# Tuning a nanobody against a Lachnospiraceae protein

Target sequence: MAKLKEYKNGIVGIKHGIYYVVAGNGETFDIIDKEKNLIEDGFDTIGDAEWKIDKLTADEELSEYIEKASQLTIGQLTGKMMEIFNTWDGKVMPKEEKKKLGIVETIRNRKAKKLAL

Starting nanobody: QVQLVESGGGSAQPGGSLRLSCAVSGSNFYILDMGWFRQAPGKQRELVARITQFLGETNYADSVKGRFTISRDNGWNTVYLQSNSLKPEDSAVYYCNVEAFNKGDYGPYNYWGQGTQVTVSS

Predicted structure:
């Protein structure tokens, strides 16, 4: 069972990724950011809130990754694919890396299709 | 190093079929994509079909959509072009193309086959 901590910014809770799990109303827990903005409330357990943070972080990162990858040239996208293949050569590629590789390949293919007609 | 072995070209009558194959051999490389290009006399080389390595996404020239199918074998680095409903306009030299790089960071390079003639009688 995780214990609540007091952080330098005055938040009392549990830091999880870029968010904090804090005490909510009654025996519930809330998610806030580092500026104390409420993200979502009403979690029954700290674990439920942490699971939600993991989903939020993954979704935000993937959306940001897509936006950034869409700005890259075919050469830069090719370089990212080569880096991913080399990094995971002979290893089991994590699910998140497979998603990124698929995104890069899709965007690269769309850009290459435009150049070929 | 990457080496390409093409097969399956030849003559056909209109409405006929041919299956082109390209086996990619060598060691210590990754393929990014594979495909087929063709060149008729007096024309520029054009993309016919390509398939991406990871997701297997395909792209076809408009002139072959619905008639040609690109595919590959899992783990054997072989690409196929099943060419159905052939027309005299499909007559050309067909080239296998592979974009690949050596493990570590060499590449990517485009590798081309020697080409194989496809002739559809008029």
């Amino acid at each position: 069972m995780a214990k609540l901590k007091e952080y330098k910014n005055g938040i009392v809770g549990i830091k999880h990724g870029i968010y904090y799990v804090v005490a909510g109303n009654g025996e519930t827990f809330d998610i806030i950011d580092k500026e104390k903005n409420l993200i979502e409330d009403g979690f029954d357990t700290i674990g439920d809130a942490e699971w939600k943070i993991d989903k939020l972080t993954a979704d935000e990162e993937l959306s940001e990754y897509i936006e950034k990858a869409s700005q890259l040239t075919i050469g830069q996208l090719t370089g990212k694919m080569m880096e991913i293949f080399n990094t995971w050569d002979g290893k089991v590629m994590p699910k998140e890396e497979k998603k990124k590789l698929g995104i890069v390949e899709t965007i690269r293919n769309r850009k290459a299709k435009k150049l070929a007609l | 190093q990457v080496q390409l072995v093409e097969s399956g070209g030849g003559s056909a009558q209109p409405g006929g079929s041919l299956r082109l194959s390209c086996a990619v051999s060598g060691s210590n490389f990754y393929i990014l994509d594979m495909g087929w290009f063709r060149q008729a006399p007096g024309k520029q080389r054009e993309l016919v079909a390509r398939i991406t390595q990871f997701l297997g996404e395909t792209n076809y020239a408009d002139s072959v959509k619905g008639r040609f199918t690109i595919s590959r074998d899992n783990g054997w680095n072989t690409v196929y072009l099943q060419s159905n409903s052939l027309k005299p306009e499909d007559s050309a030299v067909y080239y296998c193309n592979v974009e690949a790089f050596n493990k570590g960071d060499y590449g990517p390079y485009n590798y081309w086959g020697q080409g194989t003639q496809v002739t559809v009688s008029s």

The target is a large polyvalent protein-associated domain-containing protein from Lachnospiraceae, possibly just one domain of it. Both chains are numbered sequentially, with no antibody numbering scheme.

The site is mostly helical. The nanobody's CDR1 and CDR3 meet the target around Met81, Met82, Phe85 and the loop residue Asp89, while CDR2 lies along the target from Lys98 to Lys113. All structures and binding effects here are computed from models, and none is measured.

Each round applies its mutations together to the best design so far.

## Round 1: G56R and D105S

Flagging G56R with D105S: predicted binding is probably indistinguishable from the starting design's, so neither is kept. Both positions are peripheral. In CDR2, Arg56 only grazes the target's Glu105, as glycine does, and forms no salt bridge. In CDR3, Ser105 still brushes the target's Met82 but no longer Asn86. The binder's Leu55 also stops leaning on Glu105, at no apparent net cost.

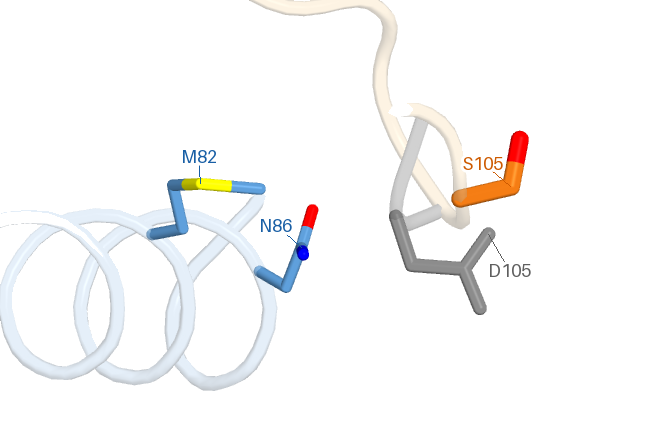
D105S near the target's Met82 and Asn86, with the old side chain gray, the new one orange and target residues blue. In every panel, a dashed line is a polar contact in that particular model; a bond that most other predictions lack is treated as absent in the text.

## Round 2: N59T and F101M

If I had to sum up the prediction for N59T with F101M, it'd be "much worse". The variant has no reliable docked arrangement, so I can only reason from the old contacts. Asn59 hydrogen-bonds to the target's Asn109 and rests against Lys113, while Phe101 sits on the target's Met82 and Phe85. Threonine may be too short, and methionine lacks a flat ring. Neither is kept.

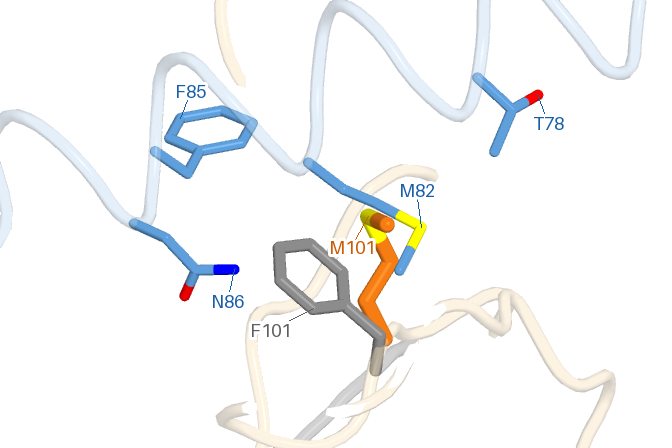
F101M overlaid on the earlier pose, with the target's Met82, Phe85 and Asn86.

## Round 3: D33I and F54D

Here's my read on D33I with F54D: probably a large loss in predicted affinity, so both are dropped. The model cannot place this binder with confidence. Isoleucine gives up Asp33's salt bridge to the target's Arg108. Aspartate puts a charge where Phe54 covers the target's Lys98, Leu101 and Gly102, close to the acidic Glu105, which looks like a poor chemical match.

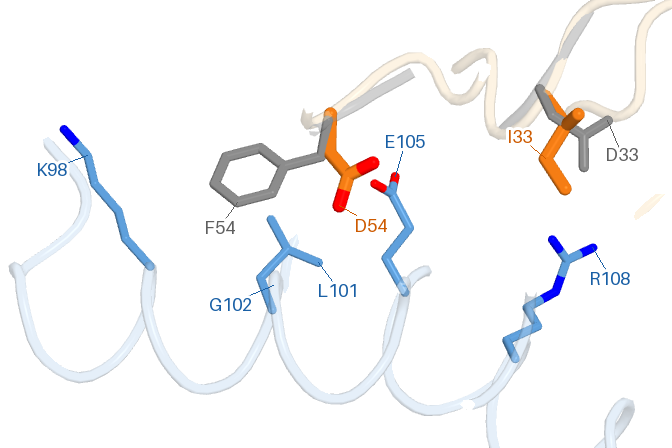
F54D and D33I overlaid on the earlier pose, with the target's Lys98, Leu101, Gly102, Glu105 and Arg108.

## Round 4: Y30Q and Y106D

Flagging Y30Q with Y106D: predicted to bind tighter, and this becomes the best design so far. In CDR1, Gln30 stays against the target's Phe85 but loses the tyrosine's packing and hydrogen bond with Asp89. In CDR3, Asp106 just reaches the target's Met82, where tyrosine has no lasting contact. The binder's Leu55 again loses its packing against Glu105. These contacts don't explain the gain.

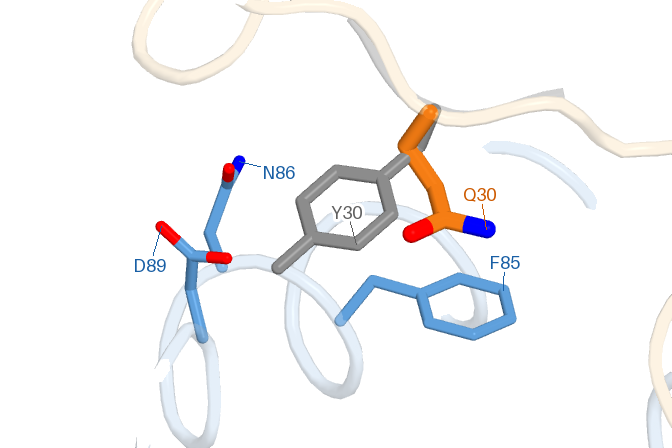
Y30Q beside the target's Phe85, Asn86 and Asp89.

## Round 5: F54W and E57W

In a word, the prediction for F54W with E57W is "better", and both carry forward. Trp54 retains contact with the target's Lys98 and Leu101 and the backbone hydrogen bond to Glu105. It gives up Gly102, but reaches Phe85 and Met93 and hydrogen-bonds to the backbone of Lys98.

Glu57 by now only skims the target's Thr106 and Asn109, whereas Trp57 lies against both and hydrogen-bonds to Thr106. Tryptophan offers a broad face plus an NH donor, which plausibly suits these partly greasy, partly polar surfaces. I can't divide the credit between the two.

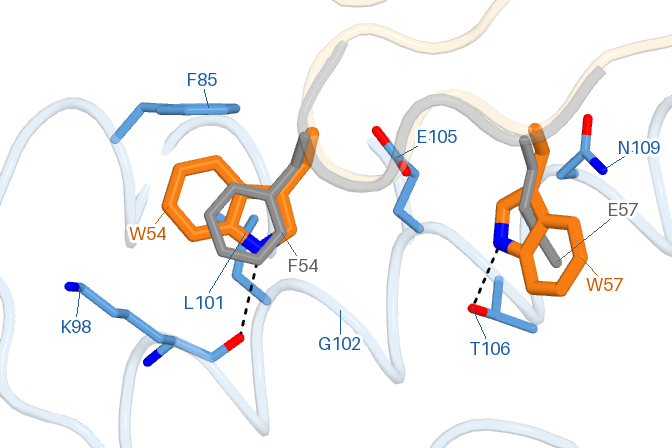
F54W and E57W with the target's Phe85, Lys98, Leu101, Thr106 and Asn109.

## Round 6: W57E and F101P

My read on W57E with F101P is a steep drop in predicted affinity, with no dependable pose, so both go. The reversion removes Trp57's ring from the target's Thr106 and Asn109. Proline takes the aromatic ring off the target's Met82, Phe85 and Asn86 and constrains the CDR3 backbone. Earlier designs dock with Glu57, so I suspect the proline more.

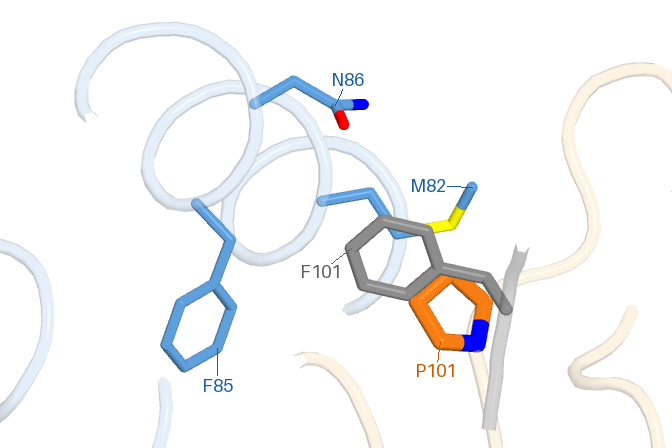
F101P overlaid on the earlier pose, with the target's Met82, Phe85 and Asn86.

## Round 7: L32A and K103P

Flagging L32A with K103P: probably far looser in the model, and not kept. No convincing complex emerges. Alanine is likely too small to replace Leu32 against the target's Met81 and Phe85. Proline cannot make Lys103's salt bridge to the target's Asp89, and it may also distort CDR3.

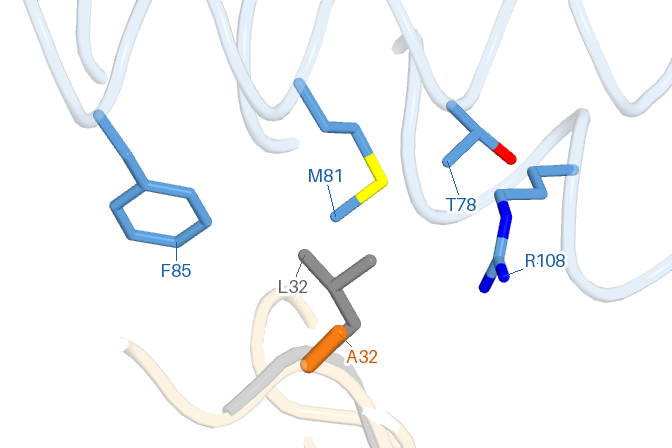
L32A overlaid on the earlier pose, with the target's Met81 and Phe85.

## Round 8: N59W and G104L

One word for the prediction on N59W with G104L: "worse". Trp59 still lies against the target's Lys113 but loses the hydrogen bond to Asn109. Leu104 makes no steady contact, where glycine's backbone hydrogen-bonds to the target's Asn86. The added bulk seems to cost polar contacts without buying new packing, so both are dropped.

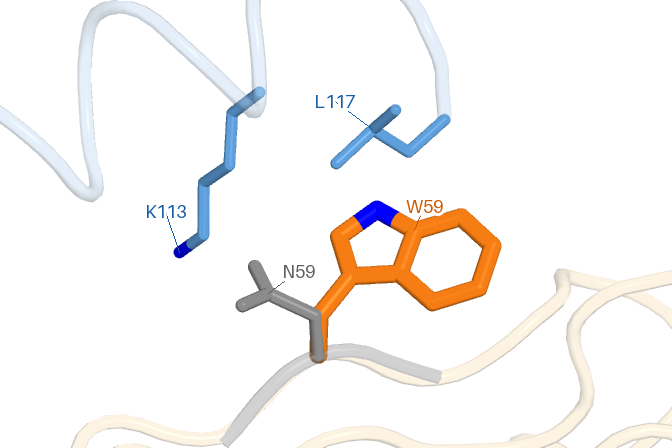
N59W near the target's Lys113 and Leu117, with the old binder overlaid on the new pose.

## Round 9: T52R and F101L

I read T52R with F101L as a major loss of predicted affinity, and neither stays. The binder's placement becomes uncertain. Thr52 fits against the target's Glu105 and Asn109 and hydrogen-bonds to Glu105. Arginine's charge suits that glutamate, but its length may not fit. Leu101 remains hydrophobic, yet offers the target's Met82 and Phe85 less surface than phenylalanine.

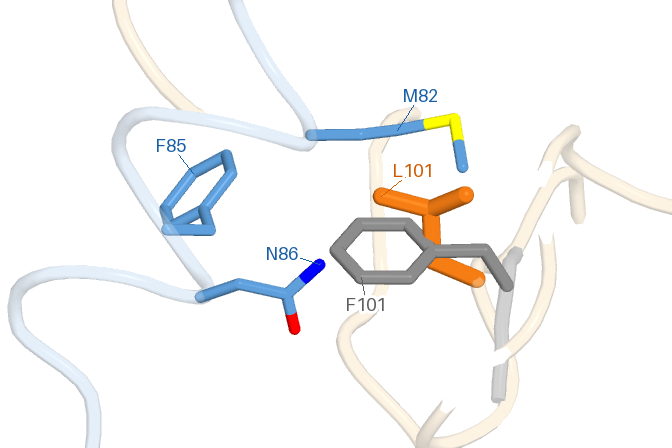
F101L overlaid on the earlier pose, with the target's Met82, Phe85 and Asn86.

## Round 10: R50L and L55H

Flagging R50L with L55H: expected to be much looser, so both are discarded. His55 keeps leucine's contact with the target's Gly102 and its backbone hydrogen bond to Glu105. Leu50 brushes the target's Asn109, where arginine has no stable contact at this stage. The clear loss is indirect, as the binder's Trp57 comes off Asn109. That hardly explains so large a drop.

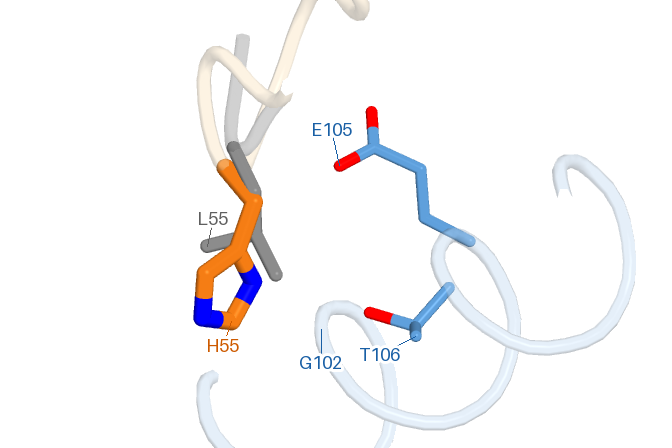
L55H beside the target's Gly102, Glu105 and Thr106.

## Round 11: D33L and Q53I

Summing up D33L with Q53I, the predicted verdict is "better", giving a new best design so far. Ile53 keeps glutamine's backbone hydrogen bond to the target's Glu105 and adds hydrophobic contact with Phe85. Leu33 loses the salt bridge to the target's Arg108 and picks up no steady partner, though the binder's Glu99 still pairs with that arginine.

The extra cover on Phe85 is a plausible source of the gain, but it isn't tested alone. Asp33's salt bridge appears dispensable here, which points toward F54D as the bigger problem in round 3.

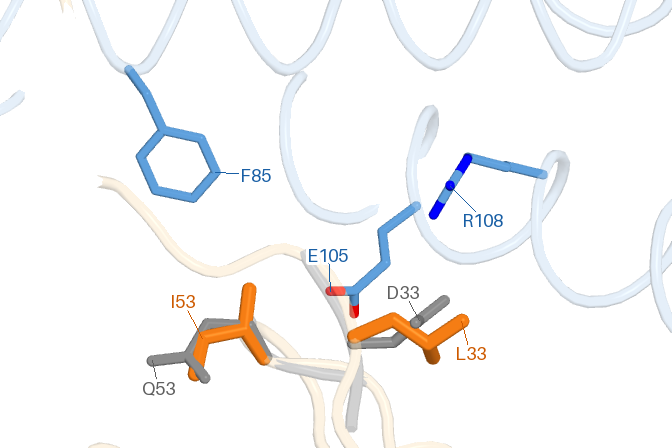
Q53I and D33L with the target's Phe85, Glu105 and Arg108.

## Round 12: L55I and F101R

Here's my read on L55I with F101R: probably a severe loss of modelled affinity, so neither is kept. There is no trustworthy pose to inspect. Isoleucine branches closer to the backbone than Leu55, which may disturb the fit at the target's Gly102 and the hydrogen bond to Glu105. Arg101 brings a charge to the target's nonpolar Met82 and Phe85.

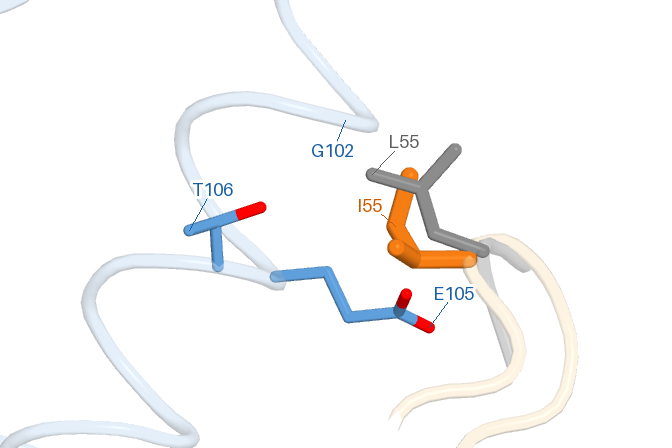
L55I overlaid on the earlier pose, with the target's Gly102, Glu105 and Thr106.

## Round 13: Q30E and L32G

Flagging Q30E with L32G: predicted to be far weaker, and set aside. The docking is unresolved, but both original CDR1 residues touch the target's Phe85, and Leu32 also covers Met81. Glycine removes that side chain entirely, while Glu30 may be repelled by the target's nearby Asp89.

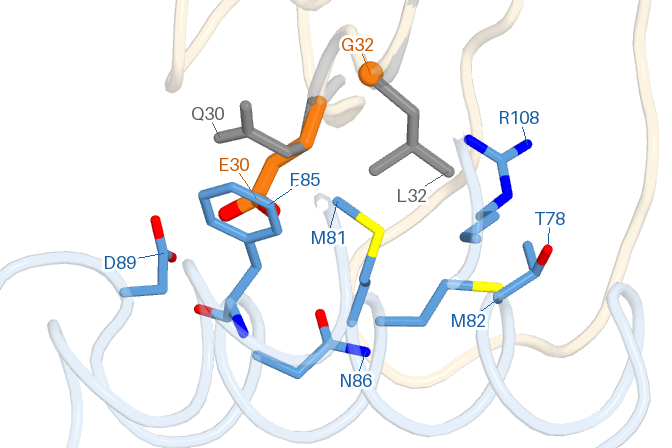
L32G and Q30E overlaid on the earlier pose, with the target's Met81, Phe85 and Asp89.

## Round 14: L32S and F101Y

If I had to sum up L32S with F101Y, it'd be "much worse" in predicted binding. Both are dropped, and the modelled placement is too doubtful to interpret. Serine is a small, polar substitute for leucine at the target's Met81 and Phe85. Tyr101 keeps the ring that meets the target's Met82 and Phe85, but adds a hydroxyl that may lack room or a partner.

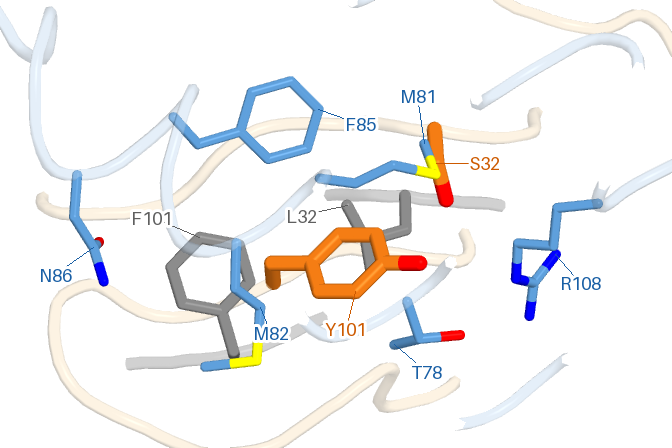
F101Y and L32S with the target's Met81, Met82 and Phe85.

## Round 15: R50G and D105A

My read on R50G with D105A is a probable loss in predicted affinity, so neither carries forward. In the best design so far, Arg50 hydrogen-bonds to the backbone of the target's Leu117, and glycine loses that link. Ala105 grazes the target's Met82 just as aspartate does. Since a serine at binder position 105 appears tolerated in round 1, R50G is the likelier cause.

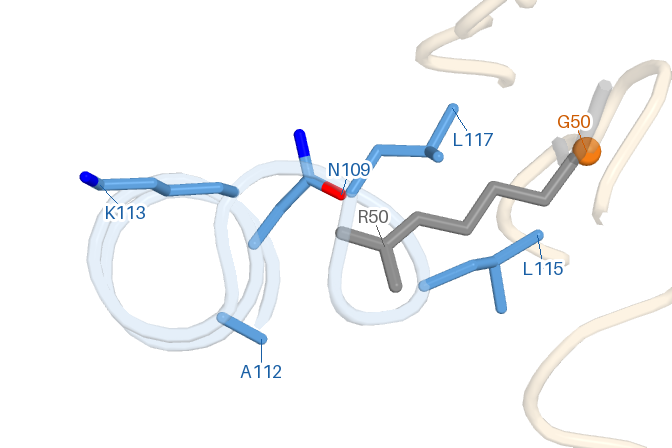
R50G near the target's Asn109, Lys113 and Leu117.

## Round 16: W54R and G104S

Flagging W54R with G104S: probably much looser by prediction, and not kept. The model settles on no clear binding mode. Arginine is unlikely to match Trp54's broad cover of the target's Phe85, Met93 and Leu101, and it puts a positive charge beside Lys98. Gly104 now only brushes the target's Asn86, though serine could still alter the loop's shape.

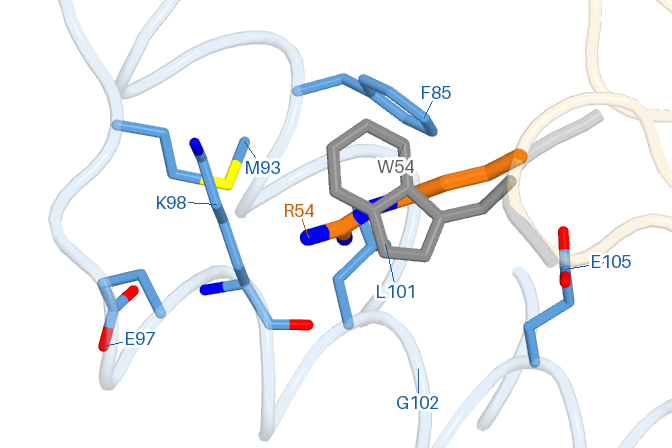
W54R overlaid on the earlier pose, with the target's Phe85, Met93, Lys98 and Leu101.

## Round 17: I53R and F101Y

The short version for I53R with F101Y is "far worse", as predicted binding goes, and both are dropped. No pose is credible. Arg53 replaces a hydrophobic contact on the target's Phe85 with a long, charged side chain. Tyr101 again brings a hydroxyl toward the target's Met82 and Phe85. Both tyrosine variants fare badly, but each has a second suspect mutation.

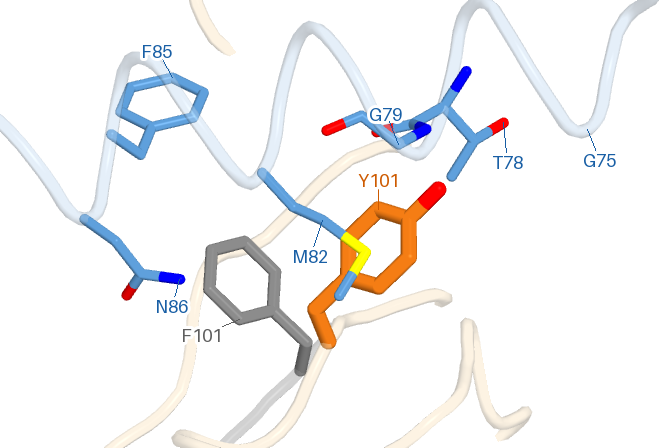
F101Y overlaid on the earlier pose, with the target's Thr78, Met82 and Phe85.

## Round 18: L32I and G107A

Here's my read on L32I with G107A: probably a large loss of computed affinity, so neither is kept. Modest as the changes look, the binder no longer docks convincingly. Isoleucine's branching may fit the target's Met81 and Phe85 less well than leucine's. Gly107 has only glancing contact with the target's Met82, but CDR3 may need its flexibility.

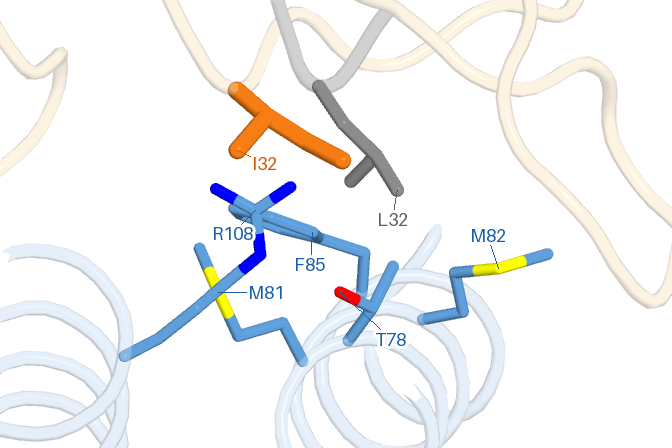
L32I overlaid on the earlier pose, with the target's Met81, Met82 and Phe85.

## The best design and what the target wants

The best design overall comes from round 11 and carries Y30Q, D33L, Q53I, F54W, E57W and Y106D. It is predicted to bind far better than the start, though the modelled interface is only moderately confident.

Final nanobody: QVQLVESGGGSAQPGGSLRLSCAVSGSNFQILLMGWFRQAPGKQRELVARITIWLGWTNYADSVKGRFTISRDNGWNTVYLQSNSLKPEDSAVYYCNVEAFNKGDDGPYNYWGQGTQVTVSS

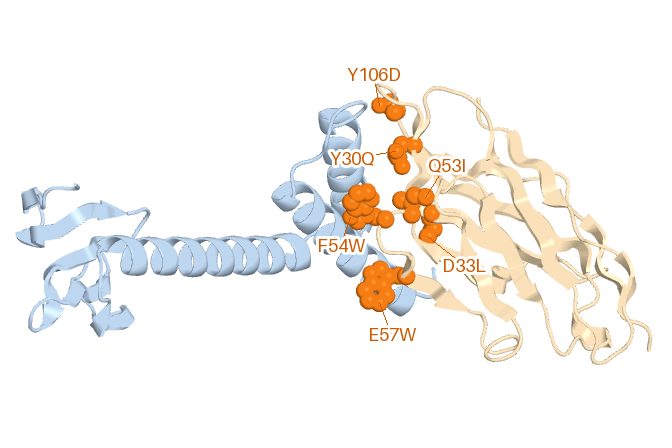
The whole final complex, with the target pale blue, the binder pale orange and side chains that differ from the start as orange spheres.

The predictions favor hydrophobic cover of the target's Met81, Met82 and Phe85, supplied by the binder's Leu32, Ile53 and Phe101, with Gln30 alongside. Every variant replacing Leu32 or Phe101 fares far worse, even with similar side chains, although each also carries another mutation.

In CDR2, they favor large aromatics that can also hydrogen-bond: Trp54 at the target's Phe85, Met93, Lys98 and Leu101, and Trp57 at Thr106 and Asn109. The target's Glu105 is held by a compact Thr52 and the backbone of binder residues 53 to 55, with Leu55 resting on Gly102.

Polar contacts worth keeping run from the binder's Arg50 to the target's Leu117 backbone, Asn59 to Asn109, Glu99 to Arg108 and Lys103 to Asp89. Binder positions 33, 56 and 105 look more forgiving.

With the caveat that all mutations come in pairs, the predictions argue against charges at binder positions 53, 54 and 101, smaller side chains at 32, prolines at 101 and 103, and replacing the CDR3 glycines at 104 and 107.